# Editing a minibinder against a DUF6129 domain-containing protein

The target was a DUF6129 domain-containing protein from Rhodocyclales, or possibly one domain of it.

Target sequence: MIEAALLAKVMGQVSSRPQIADDELVRHLRATFPGVHFSVCSDDDMPPKLPAAAGNDYCRLYYVDSGDHCLKLTTDAAAATGLVVALCDQDEP

The starting binder, 85 residues long: SLRDILRVLKRLQKVVASFPGFGFLLIQLQSSYDVIKREGVDDKELVVRELENMLETSAEQYGSAAARELIRKLRKELEKFKRQN

Folding the sequences together gives this model.
């Protein structure tokens, strides 16, 4: 179960840390929100047919279910155990 | 064996890494590798079933011609693994 308030908090953490390395962001998010699975990648690496759960100029967030040996994308917040933080391209002037 | 399972997971990761735009699928395979290694999962049939489900879902979610080619290559590798003793 991933609450909507968590989505807003995660986006705030991402937007306050521009240029953070992916692995450092994962460590930070896991420390800040214990018990939640986090993965970080580029927005360009996400399946295009799945809608994001939330987003801003810096990232899109996707629900994941990590209950088996495989991560699964889901649109169901009740089934979700974590998030993918898909970082948006920041190379615009 | 656990070693053989981990070896095929690394091979699948290499195939995915050769296709731009599929970094989340790579993350899924890396996560499976880490969990299977940590828990010592040596059940070949279980792992194959989970990977087949992952590939089917990925084909649906990505949907592009590049995705169909990538999934075809991954299924081919998985079929070779299934036929091993």
């Amino acid at each position: 179960m991933i609450e909507a308030a968590l989505l807003a908090k995660v986006m705030g953490q991402v937007s306050s840390r521009p240029q953070i390395a992916d692995d450092e962001l994962v460590r930070h998010l896991r420390a800040t929100f214990p018990g939640v699975h986090f993965s970080v990648c580029s927005d360009d690496d996400m399946p295009p047919k799945l809608p994001a759960a939330a987003g801003n100029d810096y990232c899109r967030l996707y629900y994941v279910d990590s209950g088996d040996h495989c991560l699964k994308l889901t649109t169901d917040a009740a089934a979700a155990t974590g998030l993918v933080v898909a970082l948006c391209d920041q190379d615009e002037p | 064996s656990l070693r053989d399972i981990l070896r095929v997971l690394k091979r699948l990761q290499k195939v995915v890494a050769s296709f731009p735009g599929f970094g989340f699928l790579l993350i899924q395979l890396q996560s499976s590798y880490d969990v299977i290694k940590r828990e010592g999962v040596d059940d070949k049939e279980l792992v194959v079933r989970e990977l087949e489900n992952m590939l089917e879902t990925s084909a649906e979610q990505y949907g592009s011609a590049a995705a169909r080619e990538l999934i075809r290559k991954l299924r081919k590798e998985l079929e070779k693994f299934k036929r091993q003793n």

The site on the target combined strand residues, including His37, Ser39, Cys41, Val64 and Val84, with an acidic helical pair, Asp44 and Asp45, and two loops, Met46 to Lys49 and Ser66 to Leu73. The binder approached it mainly through its second and third helices. All structures and outcomes described here were predicted by a structural model and, though plausible, were not verified by measurement.

Each mutant was made from the best design so far, called the template, and compared with it. Edits always refer to binder residues.

Mutant 1. E50A shortened Glu50 in the binder's helix 3, which had hydrogen-bonded to and rested against target His69. In predicted binding, the advantage went to the template. Ala50 only grazed target Cys70, and binder Tyr62 lost contact with target Met46. Alanine cannot offer a side-chain hydrogen bond, so losing the link to the histidine was the likely cost.

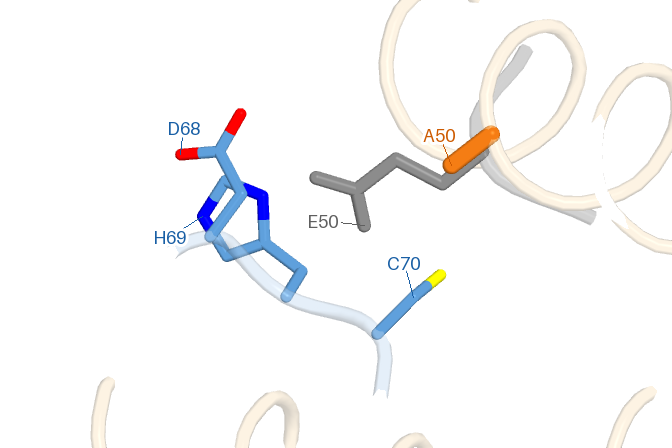
E50A, with the old side chain in gray, the new one in orange, and target Asp68, His69 and Cys70 in blue. These views use one predicted model apiece and draw its polar contacts as dashes; only those that persist from model to model count as bonds in the text.

Mutant 2. S31Y+E60I changed Ser31 in helix 2 and Glu60 in helix 3, which had only brushed target Leu71 and Lys49, respectively. The modelled association was far stronger, and this mutant became the template. Tyr31 lay against target His37, Ser66, His69, Cys70 and Leu71 and hydrogen-bonded to the Ser66 backbone, while Ile60 still scarcely reached Lys49. A large ring filling space that serine had left empty probably explained the gain, although neither edit was made alone.

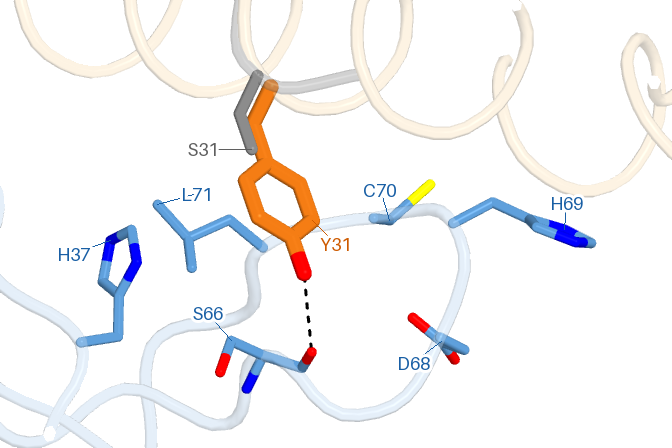
S31Y beside target His37, Ser66, His69, Cys70 and Leu71.

Mutant 3. Y62W replaced Tyr62 in helix 3, which had hydrogen-bonded to the backbone of target Asp45 and touched Met46 and Pro47. Predicted binding improved, and the edit joined the template. Trp62 gave up that hydrogen bond, and binder Phe22 lost its backbone bond to the same aspartate, but the new ring covered target Met46, Pro47 and Pro48. Aromatic faces stack well on proline, so the broader nonpolar contact seemingly outweighed both losses.

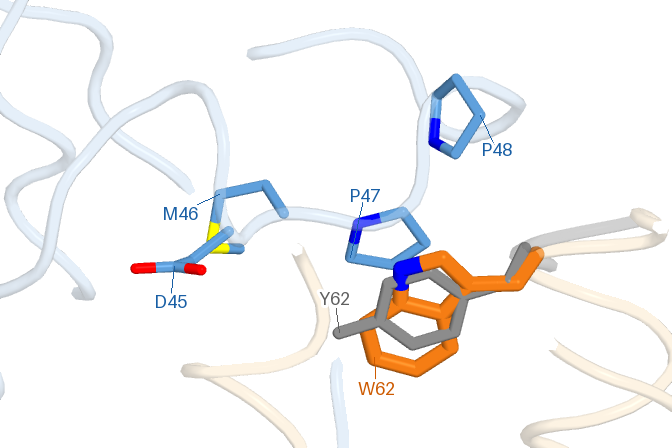
Y62W with target Asp45, Met46, Pro47 and Pro48.

Mutant 4. Y31L put leucine in place of the tyrosine that spanned target His37 and the loop from Ser66 to Leu71. Against the template, this mutant was predicted to bind far more weakly. Leu31 made only glancing contact with target His37, Ser39 and Leu71, and contacts shifted elsewhere along helix 2. Hydrophobicity alone was apparently insufficient without tyrosine's reach, flat ring and hydroxyl.

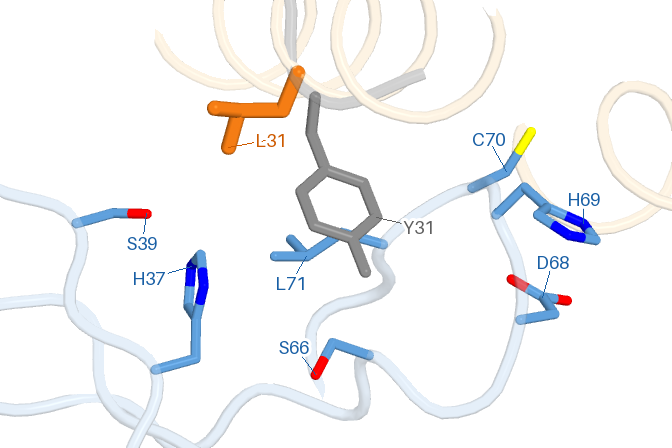
Y31L among target His37, Ser39, Ser66, His69 and Leu71.

Mutant 5. G63E added an acidic side chain at Gly63, a binder loop residue in faint contact with target Lys49. The computed verdict was detrimental. Glu63 leaned on that lysine and formed a salt bridge with it, while binder Phe24 lost target Leu71. The contacts did not readily explain the result. Exposed salt bridges often contribute little, and the loop may have needed glycine's flexibility.

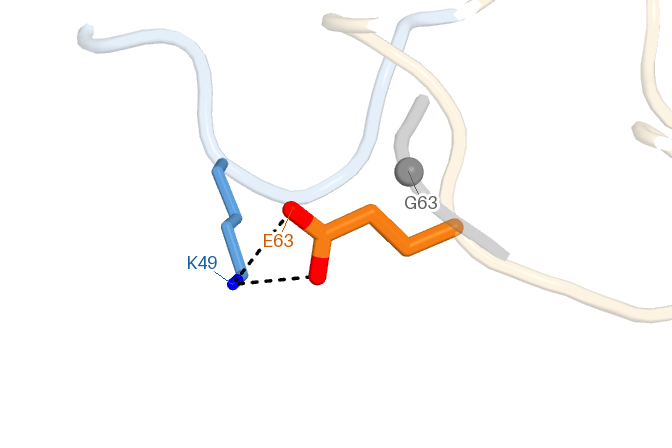
G63E next to target Lys49.

Mutant 6. F22Y+Y31D altered loop residue Phe22, which had skimmed target Asp45, and Tyr31, with its broad contact around target His69. With these edits, the binder was expected to grip far more loosely than the template. Tyr22 remained peripheral, whereas Asp31 retained only target Leu71. Position 31 was the likelier cause, since aspartate is short and costly to remove from water, but the edits were not separated.

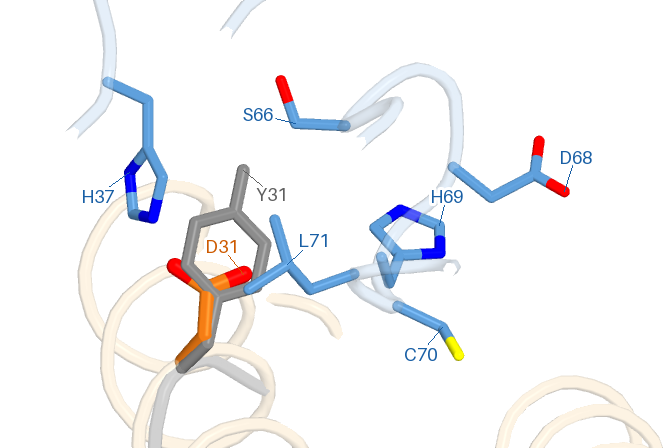
Y31D with target His37, Ser66, His69, Cys70 and Leu71.

Mutant 7. W62I exchanged the tryptophan lying across target Met46, Pro47 and Pro48 for isoleucine. The prediction favored the template by a wide margin. The mutant could not be placed reliably on the target, so its contacts were unknown. A compact, branched side chain plausibly could not cover the surface that tyrosine and tryptophan had reached.

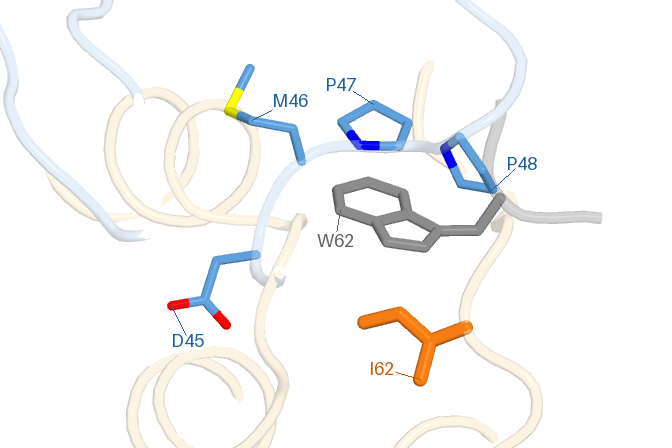
W62I laid onto the template's pose, with target Asp45, Met46, Pro47 and Pro48.

Mutant 8. G21A+G23Y replaced loop residue Gly21, which had grazed target Asp44 and Asp45, and Gly23 in helix 2, whose backbone hydrogen-bonded to Asp45. Modelled binding was weaker than the template's. Ala21 had no consistent contact, and Tyr23 rested on Asp45 without the hydrogen bond. Binder Phe24 and Ile27 lost some packing, though binder Ile36 and Glu39 reached target His69. Added bulk may have shifted the helix, and either edit could have been responsible.

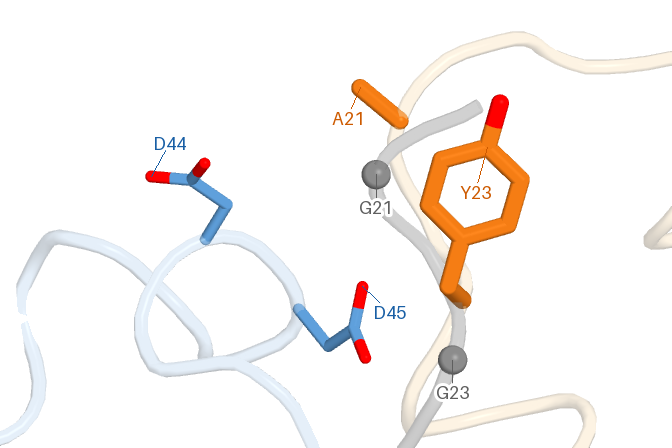
G21A+G23Y near target Asp44 and Asp45.

Mutant 9. V35E+E50N changed two binder residues that touched target His69: Val35 in helix 2 and Glu50, which also hydrogen-bonded to it. Predicted binding stayed about level, and the template was retained. Glu35 still met His69, while Asn50 settled against target Cys70 and binder Met54 lost that contact. The Glu50 hydrogen bond therefore seemed replaceable, perhaps because asparagine kept more contact than alanine had, or because Glu35 supplied another acid near the histidine.

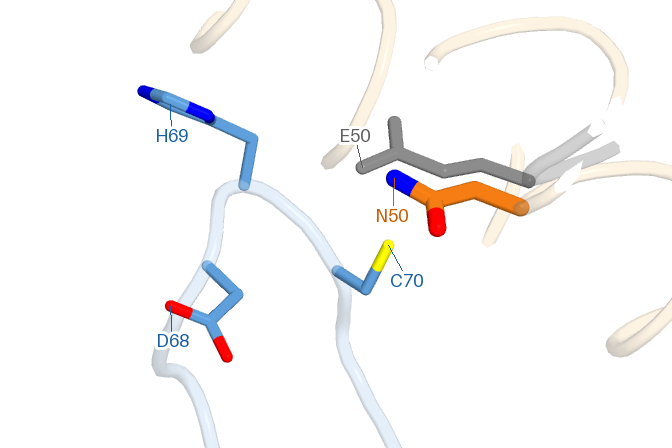
E50N with target Asp68, His69 and Cys70.

Mutant 10. F24W enlarged Phe24 in helix 2, which sat among target Met46, Val64, Leu71, Leu73 and Val84 and shared a backbone-to-backbone hydrogen bond with Asp45. Mutant and template were predicted to bind about equally, so the edit was not kept. Trp24 preserved those contacts and added target Pro47, but binder Ile27 lost target Ser39, and binder Tyr31 no longer pressed on target Ser66. The gain and losses may have cancelled.

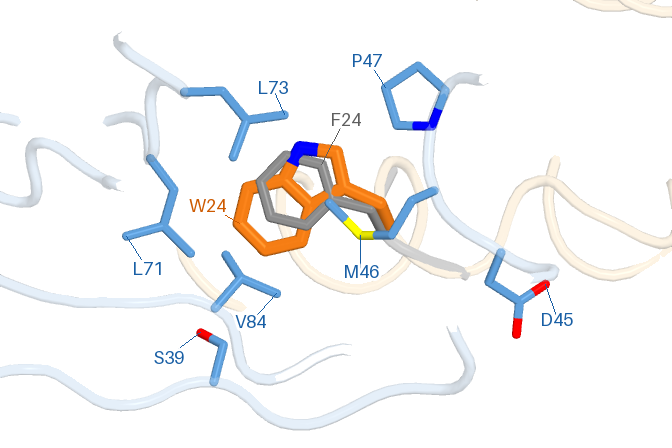
F24W among target Asp45, Met46, Pro47, Leu71, Leu73 and Val84.

Mutant 11. I27T made Ile27 in helix 2, which had lain against target Ser39 and Cys41, smaller and more polar. The model judged the edit detrimental. Thr27 held no lasting contact, binder Gly23 lost its hydrogen bond to target Asp45, and binder Phe24 and Tyr31 each lost some packing. Isoleucine's bulk probably helped seat the helix between those two rings.

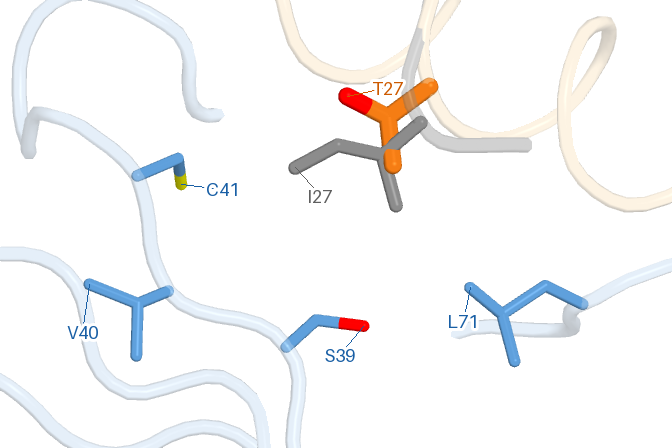
I27T facing target Ser39, Val40, Cys41 and Leu71.

Mutant 12. G23H+I27F enlarged Gly23, the backbone partner of target Asp45, and Ile27, which covered target Ser39 and Cys41. The expected grip was about as tight as the template's, and neither edit was kept. His23 touched and hydrogen-bonded to Asp45, and Phe27 met target Ser39 and Leu71. Binder Phe24, however, lost its backbone hydrogen bond and its contacts with target Val64 and Leu71, which suggested an even trade.

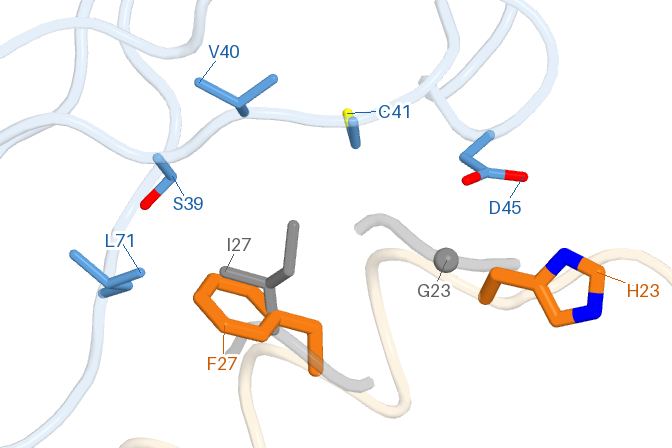
G23H+I27F with target Ser39, Cys41, Asp45 and Leu71.

Mutant 13. Y31M+E39Q replaced Tyr31, spread between target His37 and the His69 loop, and binder Glu39 in helix 2, at the fringe of that histidine. In computed binding, the template held a large advantage. Met31 reached target His37, Ser66 and Leu71 but lacked the hydrogen bond and the contacts with His69 and Cys70. Gln39 stayed marginal, so losing tyrosine was again the more probable cause.

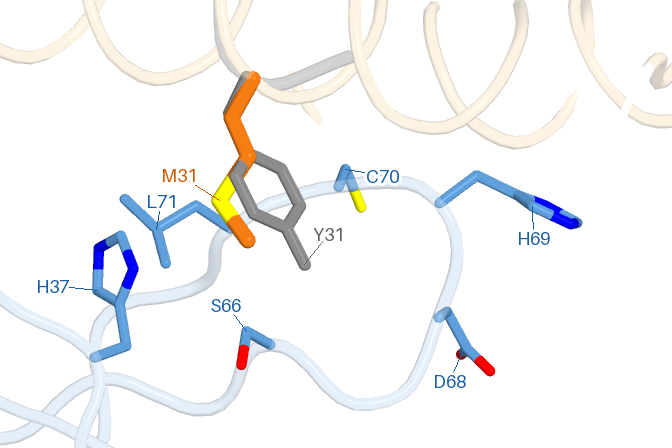
Y31M beside target His37, Ser66, His69, Cys70 and Leu71.

Mutant 14. G21D+F24I changed Gly21, at the edge of target Asp44 and Asp45, and Phe24, in the hydrophobic patch around target Met46. The predicted association was far weaker than the template's. Asp21 brought a negative charge close to Asp45, and binder Glu50 came near another acid, target Asp68. Ile24 kept its backbone hydrogen bond but lost target Val64 and Leu71. Repulsion and thinner packing could both have contributed.

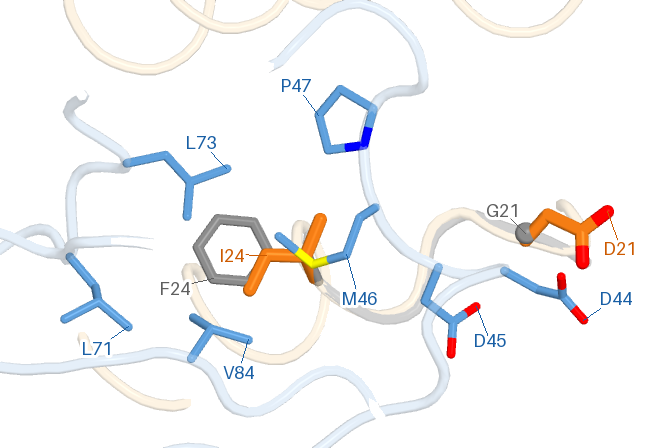
G21D+F24I with target Asp44, Asp45, Met46, Leu71, Leu73 and Val84.

Mutant 15. F24Y added a hydroxyl to Phe24, whose ring touched target Met46, Val64, Leu71, Leu73 and Val84. Modelled binding was essentially unchanged, and the template stayed. Tyr24 kept the backbone hydrogen bond and exchanged target Val64 and Leu71 for Cys41. The patch appeared to accept different aromatic rings without much preference.

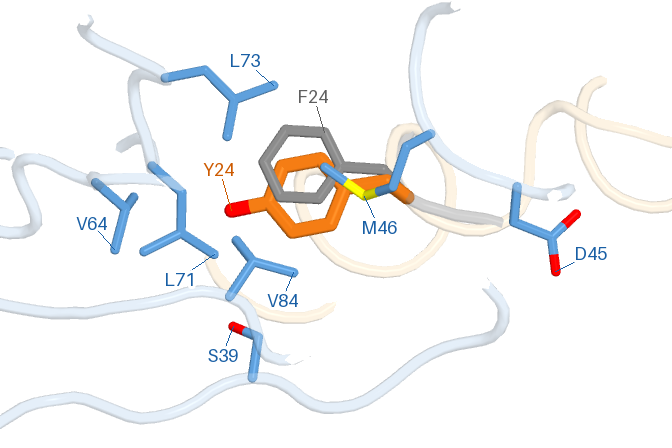
F24Y among target Met46, Val64, Leu71, Leu73 and Val84.

Mutant 16. F24Y+I27V paired the same edit in the hydrophobic patch with a trimming of Ile27, the neighbor of target Ser39 and Cys41. This mutant was predicted to bind more weakly than the template. Tyr24 behaved as before, while Val27 only skimmed target Ser39 and Leu71. Because F24Y alone had been neutral, the comparison pointed to valine, which probably fell short of the target surface.

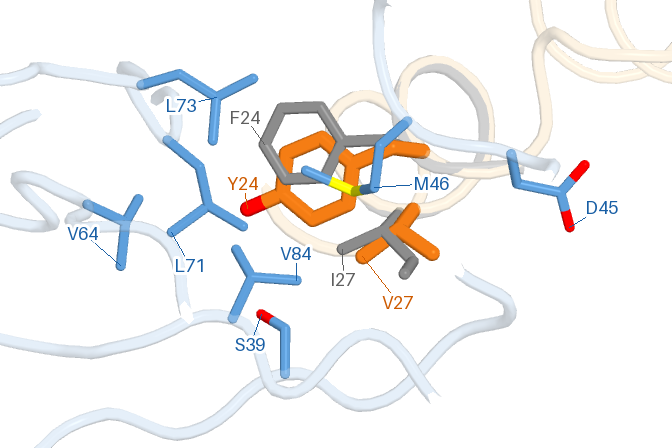
F24Y+I27V with target Ser39, Met46, Val64, Leu71 and Leu73.

Mutant 17. F24N+Q61R replaced Phe24 in the hydrophobic patch and Gln61 in helix 3, which had rested on target Pro47. The computed net effect was inconsequential, and the template remained. Asn24 kept the backbone hydrogen bond, but its packing shrank to target Met46 and Leu73. Arg61 lay along target Pro47, Leu50 and Leu73 and hydrogen-bonded to the backbones of Lys49 and Leu73. The long arginine may have compensated for the missing ring, though neither edit was tested alone.

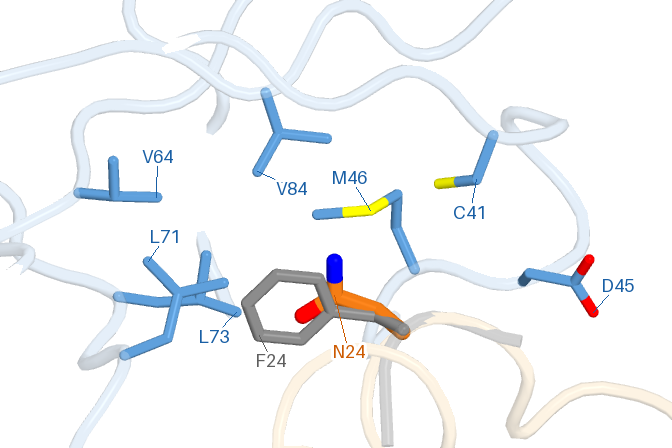
F24N near target Cys41, Asp45, Met46, Val64, Leu73 and Val84.

The best design overall was mutant 3, carrying S31Y+E60I+Y62W. It was predicted to bind far better than the starting design, with a confidently modelled interface.

Final sequence: SLRDILRVLKRLQKVVASFPGFGFLLIQLQYSYDVIKREGVDDKELVVRELENMLETSAIQWGSAAARELIRKLRKELEKFKRQN

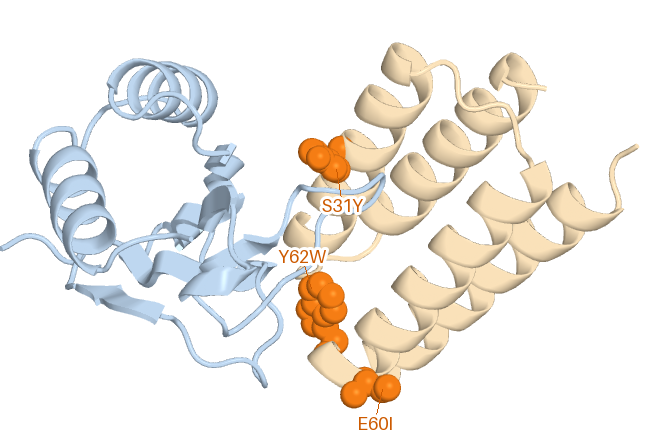
The final complex, with the target in pale blue, the binder in pale orange, and the side chains changed by S31Y+E60I+Y62W as orange spheres.

The predictions favored a binder with an aromatic side chain against each of the target's two loops. Binder position 31 did best with tyrosine, covering the surface from target His37 to the His69 loop and bonding to the Ser66 backbone. Position 62 did best with tryptophan across target Met46, Pro47 and Pro48. At binder position 24, phenylalanine, tyrosine and tryptophan served about equally in the hydrophobic patch, and asparagine was tolerated alongside Arg61. Position 27 favored a hydrophobic side chain at least as large as isoleucine, and position 50 a polar one able to reach target His69 or Cys70.

The predictions argued against nonaromatic residues at binder positions 31 and 62, smaller ones at 27, alanine at 50 and glutamate at 63. They also suggested caution in replacing binder Gly21, especially with an acid beside target Asp45, although that evidence came only from paired edits.